Biochemist: The target is the photolyase/cryptochrome alpha/beta domain of Thermus thermophilus deoxyribodipyrimidine photo-lyase: GPLLVWHRGDLRLHDHPALLEALARGPVVGLVVLDPNNLKTTPRRRAWFLENVRALREAYRARGGALWVLEGLPWEKVPEAARRLKAKAVYALTSYTPYGRYRDAKVQEALPVPLHLLPAPHL

The starting binder is a nanobody, numbered sequentially: EVQLVESGGGLVQPGRSLTLSCAASGSDFRKYAMGWYRQAPGKQRELVAAIDIVGPYYADSVKGRFTISRDNAKNSIYLQMNSLRPEDTALYYCARRFAIDVPADYWGQGTQVTVSS

Co-folded model of the target and the binder:
Amino acid sequence: GPLLVWHRGDLRLHDHPALLEALARGPVVGLVVLDPNNLKTTPRRRAWFLENVRALREAYRARGGALWVLEGLPWEKVPEAARRLKAKAVYALTSYTPYGRYRDAKVQEALPVPLHLLPAPHL
Amino acid sequence: EVQLVESGGGLVQPGRSLTLSCAASGSDFRKYAMGWYRQAPGKQRELVAAIDIVGPYYADSVKGRFTISRDNAKNSIYLQMNSLRPEDTALYYCARRFAIDVPADYWGQGTQVTVSS
Repeated sequence: GPLLVWHRGDLRLHDHPALLEALARGPVVGLVVLDPNNLKTTPRRRAWFLENVRALREAYRARGGALWVLEGLPWEKVPEAARRLKAKAVYALTSYTPYGRYRDAKVQEALPVPLHLLPAPHL
Repeated sequence: EVQLVESGGGLVQPGRSLTLSCAASGSDFRKYAMGWYRQAPGKQRELVAAIDIVGPYYADSVKGRFTISRDNAKNSIYLQMNSLRPEDTALYYCARRFAIDVPADYWGQGTQVTVSS
């Protein structure tokens, strides 16, 4: 089945080890979850983030792919997307922040398939 | 339970405009993508426009003529249809989608738009 590539702060298609690994394994659908814990910021920074998500969606579309954009808690929405897509696995770049570690652990516990975390190329 | 109710269809002359409305029941309206589909007699149902938090999407056949919009306070979406053509004649359905590029979960009953001279 297909693979999910879960983007967090990495709203790009190039220089992306998790995307490359997933593409080697089969068809990919990108995923962004608009997480209320990460959107606790100024309206200007929120608008900038959403603009980057829009640009990423267009970048997927230009390559014949799709980006799914959901709003909610990642440990609810990532498993829901994986089930809906019947994904074989979820790929993401490793996050080293305290919240990122917490979020990724909760997502992994809730997922019916593996979560593969790949090193970010240039932290 | 999610219910979707369309309104605003009718008979119009070519070149005229119509606005379709869709009211959705449910507490999580803003969390989902919404879309308008249409089905002409003898044809497959096709996506016309969809919208989520980051913006709209349009089928090529309606770009520049149709505008989808969303009012989260009223749990409603709208389709402004300008410069209507006879080939726009169809039963128009409101639908809720998990994400903009995913098949719809829930459908309304449809509202008929007929464009003829």

Structural biologist: Every structure and outcome here is a computed view of the interface, not a laboratory measurement.

Biochemist: Would Y57Q, in the binder's CDR2, hurt binding?

Structural biologist: No, it's predicted to help. Tyrosine rests against target R61, whereas glutamine hydrogen-bonds to it, so a polar partner may suit that arginine better. Binder V54 also gains contact with target R54. This design becomes the template for further changes.

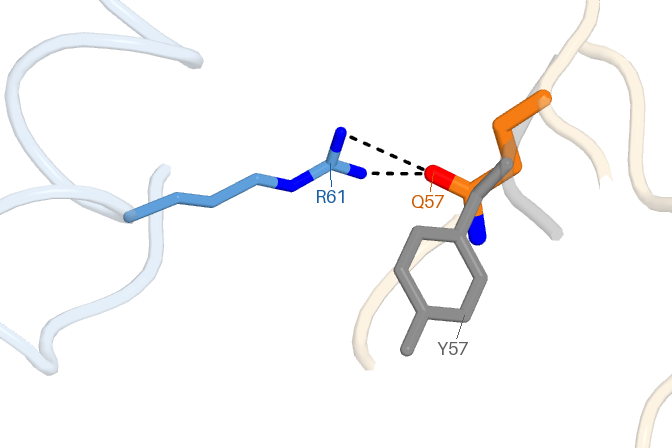
Y57Q beside target R61, with the old side chain gray, the new one orange and target residues blue. Throughout, dashed lines are the polar contacts of just the one model drawn; the discussion ignores those that don't recur across predictions.

Biochemist: Is the D101G design a stronger binder than the template?

Structural biologist: No, it's predicted to be weaker. This CDR3 aspartate forms a salt bridge with target R61 and touches target A66; glycine only grazes target W68. Binder V54 also loses packing, and both losses may contribute.

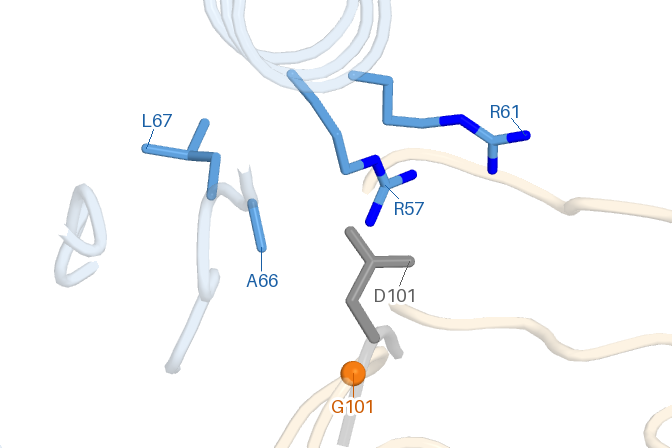
D101G with target R57, R61, A66 and L67.

Biochemist: Is D105K, also in CDR3, worse at binding?

Structural biologist: Yes, worse in the prediction. Aspartate pairs with target R84, while lysine finds no stable partner, plausibly because positive charges repel. Binder V54 again loses packing.

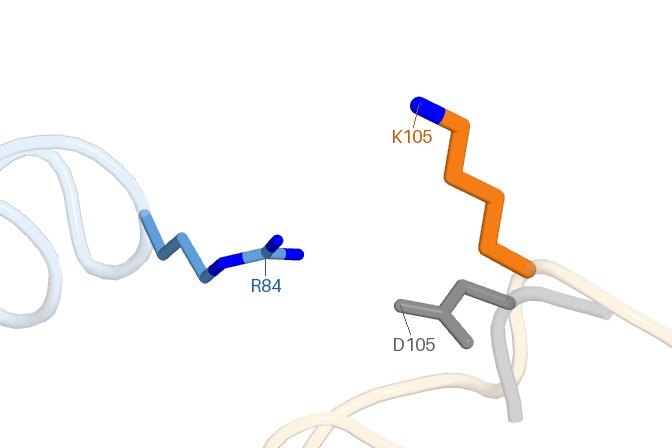
D105K beside target R84.

Biochemist: Is V54I/F98L/D101N/V102S an improvement?

Structural biologist: No, it's computed to be on par, so the template stays. Binder I54 keeps valine's contacts, and S102 still meets target W68. But L98 loses target W68 and A81, while target R61 loses its bonds to binder positions 57 and 101 and has the like-charged binder K63 nearby. The contacts don't explain why these losses are tolerated.

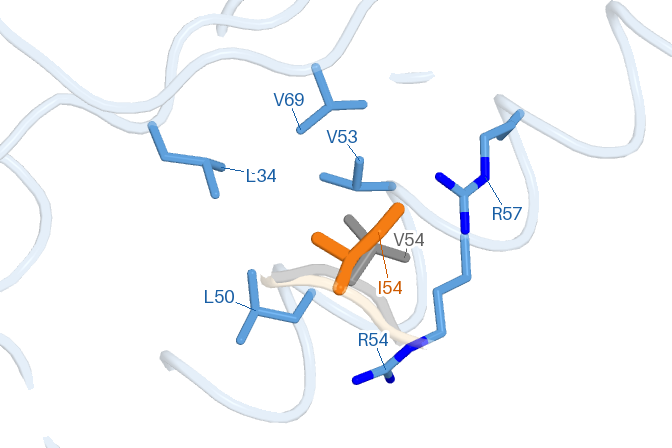
V54I among target L34, L50, V53, R54, R57 and V69.

Biochemist: Would F98L/A99G/D101N/V102S hurt how the binder sticks?

Structural biologist: Yes, it's predicted to hurt badly. In the template, binder F98, A99 and V102 all lie against target W68; this design cannot be placed reliably. Trimming them together may remove too much nonpolar surface, though no single change can be blamed.

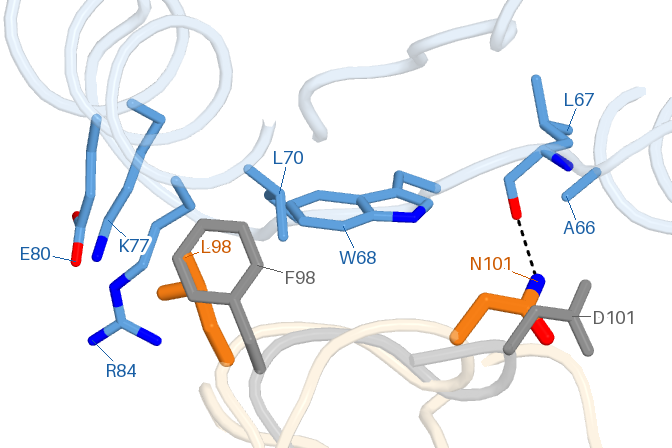
F98L and D101N near target A66, W68, L70, E80 and R84.

Biochemist: Does I53N/F98L/I100W/D101Q bind more strongly?

Structural biologist: No, it's expected to be far weaker. The changes disturb binder I53 against target L34 and binder I100 against target R57, along with positions 98 and 101. No dependable arrangement emerges, so the new contacts are unknown.

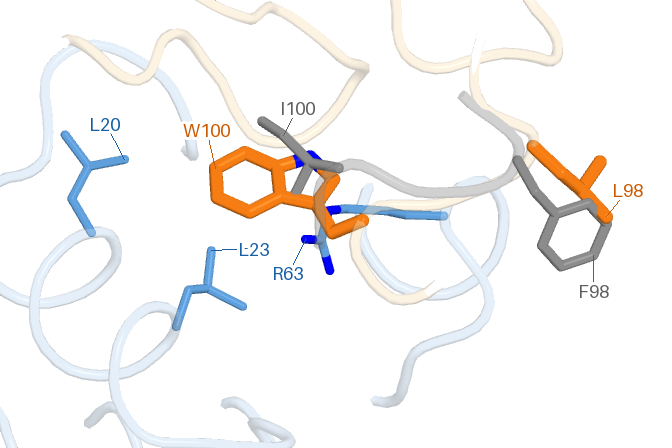
F98L and I100W near target L20, L23 and R63, with the old binder laid onto the new pose.

Biochemist: Is K31F/F98L/D101N/V102S worse than the template?

Structural biologist: Yes, it's modelled as worse. In CDR1, phenylalanine reaches target P36, where lysine only skimmed target E71 and K77. CDR2 rearranges its contacts, L98 misses target W68 and A81, and N101 lacks the salt bridge to target R61. The gains apparently don't cover the losses.

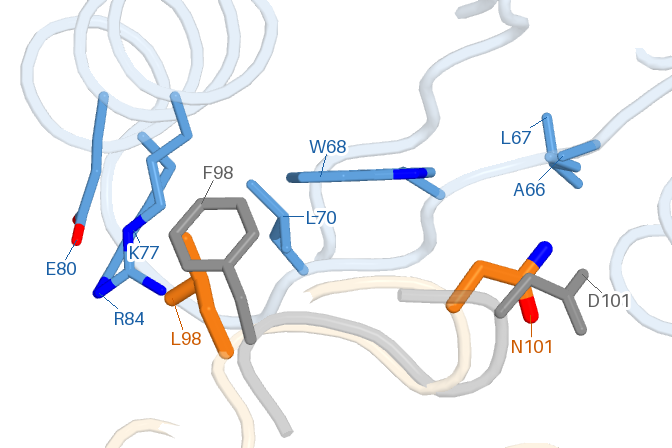
F98L and D101N with target A66, L67, W68, L70 and R84.

Biochemist: Is F98L alone an improvement?

Structural biologist: No, it's a large predicted step backward. Phenylalanine nestles against target strand residues W68 and L70 and helix residues E80, A81 and R84. With leucine, the binder's placement becomes uncertain. The broad ring probably spans this patch better, although leucine's cost depends on context, since V54I/F98L/D101N/V102S holds level.

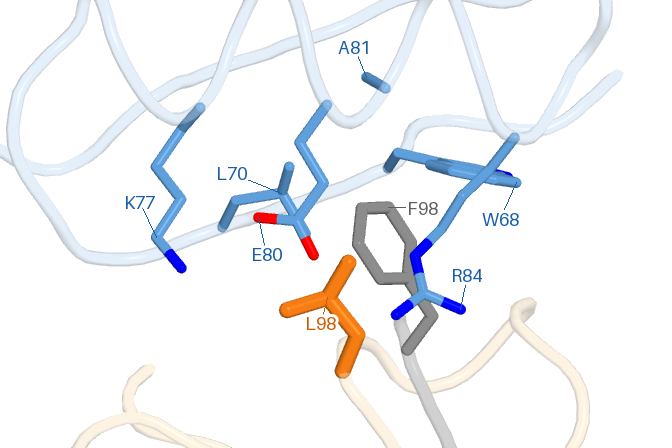
F98L among target W68, L70, K77, E80, A81 and R84.

Biochemist: Would V54W/A99G/D101G/V102A hurt binding?

Structural biologist: No, the prediction is that it helps. Tryptophan lies along target helix residues V53, R54 and R57, without valine's backbone hydrogen bond or contact with target V69. Binder I100 now packs against that V69 and hydrogen-bonds to it, backbone to backbone. Smaller CDR3 side chains may let the loop approach the strand, offsetting lost bonds to target R61. No change earns individual credit, and D101G alone is unfavorable. All four enter the template.

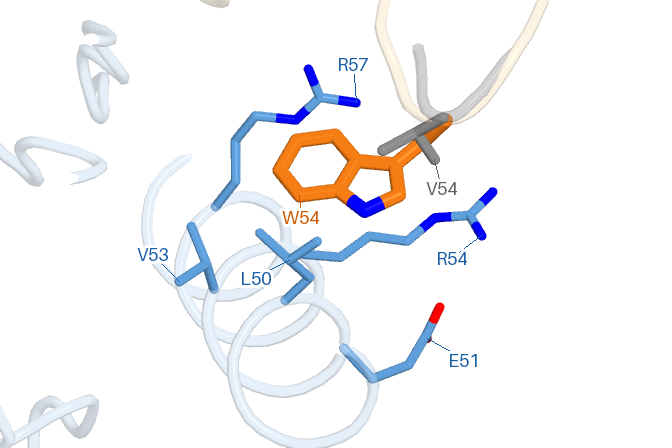
V54W near target L50, E51, V53, R54 and R57, with the old binder laid onto the new pose.

Biochemist: Does P103L make a stronger binder than this template?

Structural biologist: No, a much weaker one, by prediction. This CDR3 proline sits against target W68, which leucine hardly reaches. Binder G101 gains a backbone hydrogen bond there, but binder D52 loses its salt bridge to target R57. Proline's rigidity may hold the loop in shape.

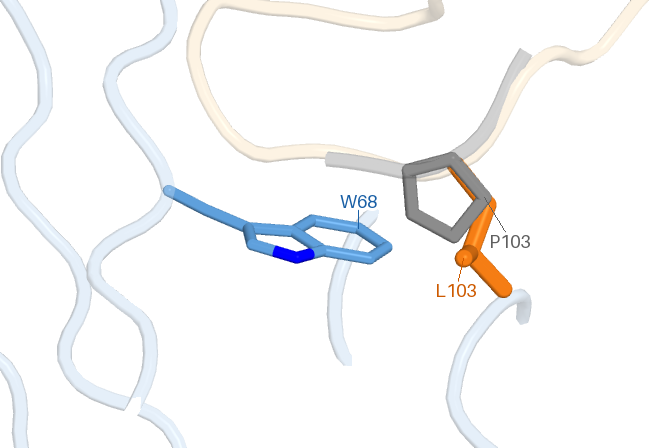
P103L beside target W68.

Biochemist: Is Q57D worse at binding?

Structural biologist: No, it's predicted to be better. In this template, glutamine only brushes target R57 and R61, while aspartate forms a salt bridge with R61. Binder K31 and I100 lose some packing, but giving that arginine an acidic partner again probably matters more. Q57D joins the template.

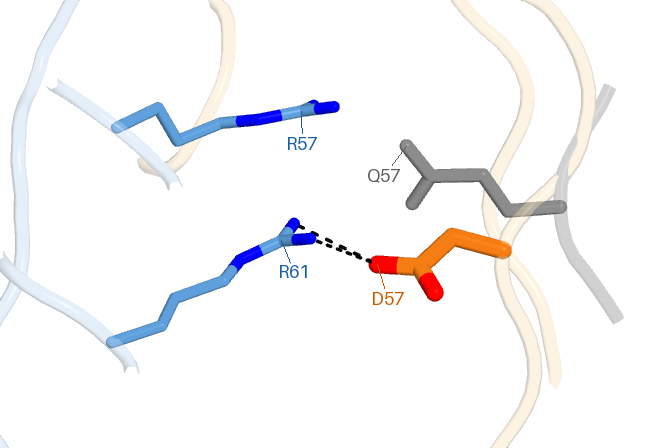
Q57D beside target R57 and R61.

Biochemist: Is G99M an improvement?

Structural biologist: No, it's computed to be a major setback. This CDR3 glycine lightly touches target V69 and L70; with methionine, no trustworthy binding mode appears. A long side chain may crowd the loop where it meets the strand.

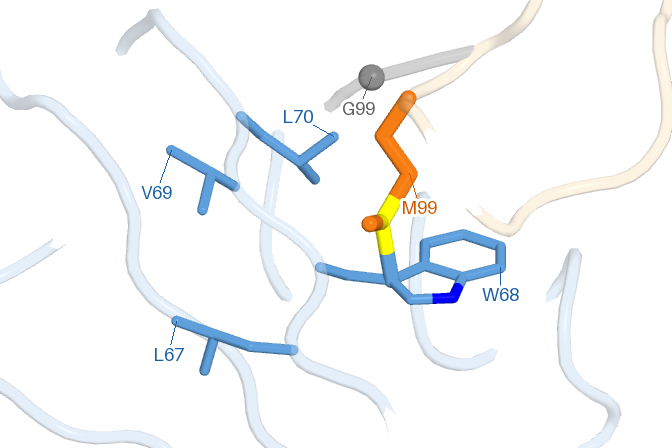
G99M with target L67, W68, V69 and L70.

Biochemist: Would F98E hurt?

Structural biologist: Yes, predicted binding suffers greatly. Glutamate makes a salt bridge with target K77 and a backbone hydrogen bond with target R84, but gives up the ring's packing and sits near negatively charged target E80. Binder D52 also loses its salt bridge. Polar bonds seem a poor substitute for the ring here.

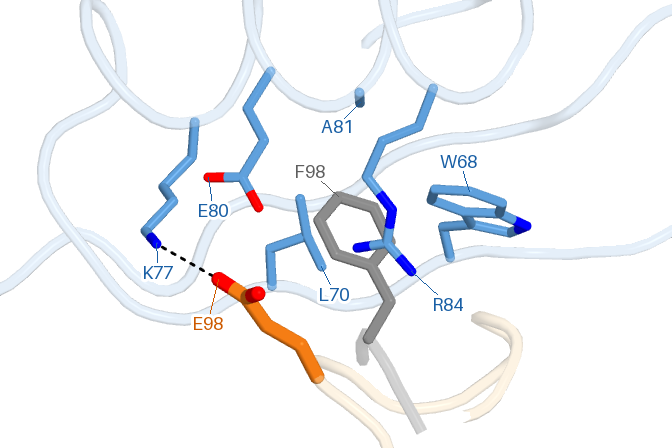
F98E among target W68, L70, K77, E80, A81 and R84.

Biochemist: Is K31F/W54V/G101D/A104P stronger than the template?

Structural biologist: No, it's modelled as far weaker. Binder F31 meets target E71, V54 stays on the target helix, and D101 regains its salt bridge to target R61. However, P104 has no lasting contact, I100 lets go of target V69, and P103 leaves target W68. Losing the strand may outweigh the gains.

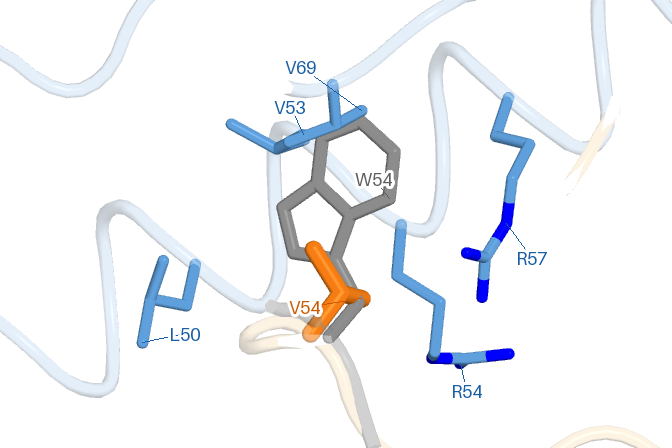
W54V near target V53, R54, R57 and V69, with the old binder laid onto the new pose.

Biochemist: Is K31F/W54V/D57N/A104P worse?

Structural biologist: Yes, much worse in the prediction. The binder shifts, and N57 offers target R61 a hydrogen bond in place of a salt bridge. Despite new CDR1 and CDR2 contacts, binder I100 and P103 again lose the strand. G101 is retained here, so that loss doesn't require G101D, but the shared changes can't be separated.

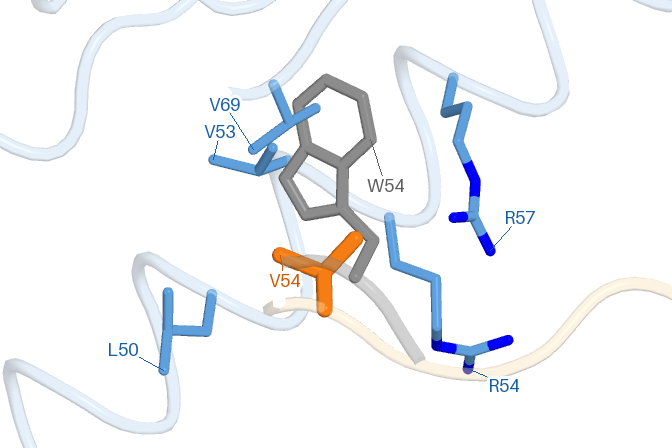
W54V with target L50, V53, R54 and V69, the old binder overlaid on the new pose.

Biochemist: Is W54L/D57Y/I100L/G101N an improvement?

Structural biologist: No, expected binding falls steeply. The changes replace the tryptophan on the target helix, the charge facing target R61, and two residues along the target strand. The resulting complex is too uncertain to show which matters most.

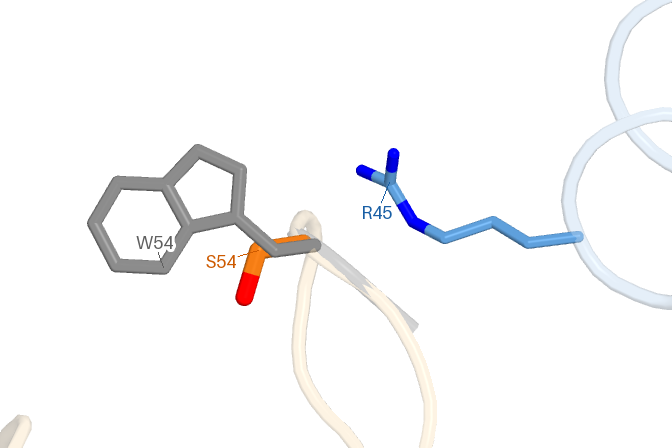
W54S near target R45, with the old binder laid onto the new pose.

Biochemist: Taking W54S/F98V/I100F/G101H, which comes just before that design, would it hurt the same template?

Structural biologist: Yes, it too is predicted to hurt severely. It removes the binder's aromatic rings at 54 and 98 and adds bulk beside the target strand, leaving no credible placement. Both designs alter W54, I100 and G101, so lost helix packing and a crowded loop are plausible shared causes, though unproven.

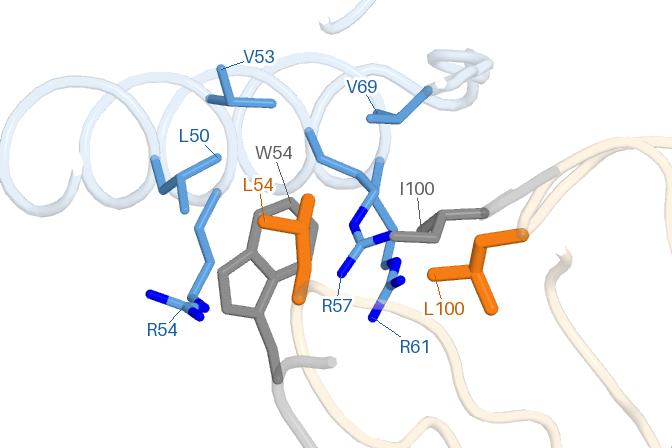
W54L and I100L near target V53, R54, R57, R61 and V69.

Biochemist: Which design is best overall?

Structural biologist: The template carrying V54W/Y57D/A99G/D101G/V102A, predicted to bind far better than the start, with a confidently modelled interface: EVQLVESGGGLVQPGRSLTLSCAASGSDFRKYAMGWYRQAPGKQRELVAAIDIWGPDYADSVKGRFTISRDNAKNSIYLQMNSLRPEDTALYYCARRFGIGAPADYWGQGTQVTVSS

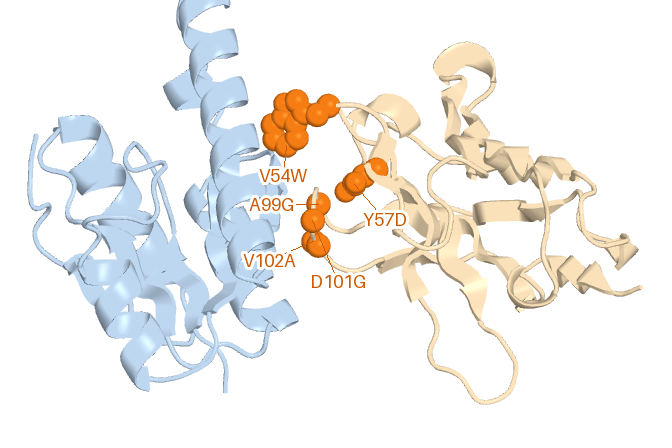
The whole final complex, target pale blue and binder pale orange, with side chains that differ from the start as orange spheres.

Biochemist: What does this target want from a binder?

Structural biologist: The predictions favor acidic CDR2 residues facing the target's helical arginines: binder D52 with target R57, and binder D57 with target R61. They favor phenylalanine at binder 98, spanning target W68, L70, E80, A81 and R84. Tryptophan at binder 54 covers target V53, R54 and R57, though its benefit is only seen alongside other changes.

In CDR3, they favor small residues at 99, 101 and 102 as a set, with I100 bonding to the backbone of target V69 and P103 resting on target W68. They argue against a long side chain at binder 99, leucine or glutamate at 98, leucine at 103, lysine at 105, and new contacts bought at the cost of the loop's hold on the target strand.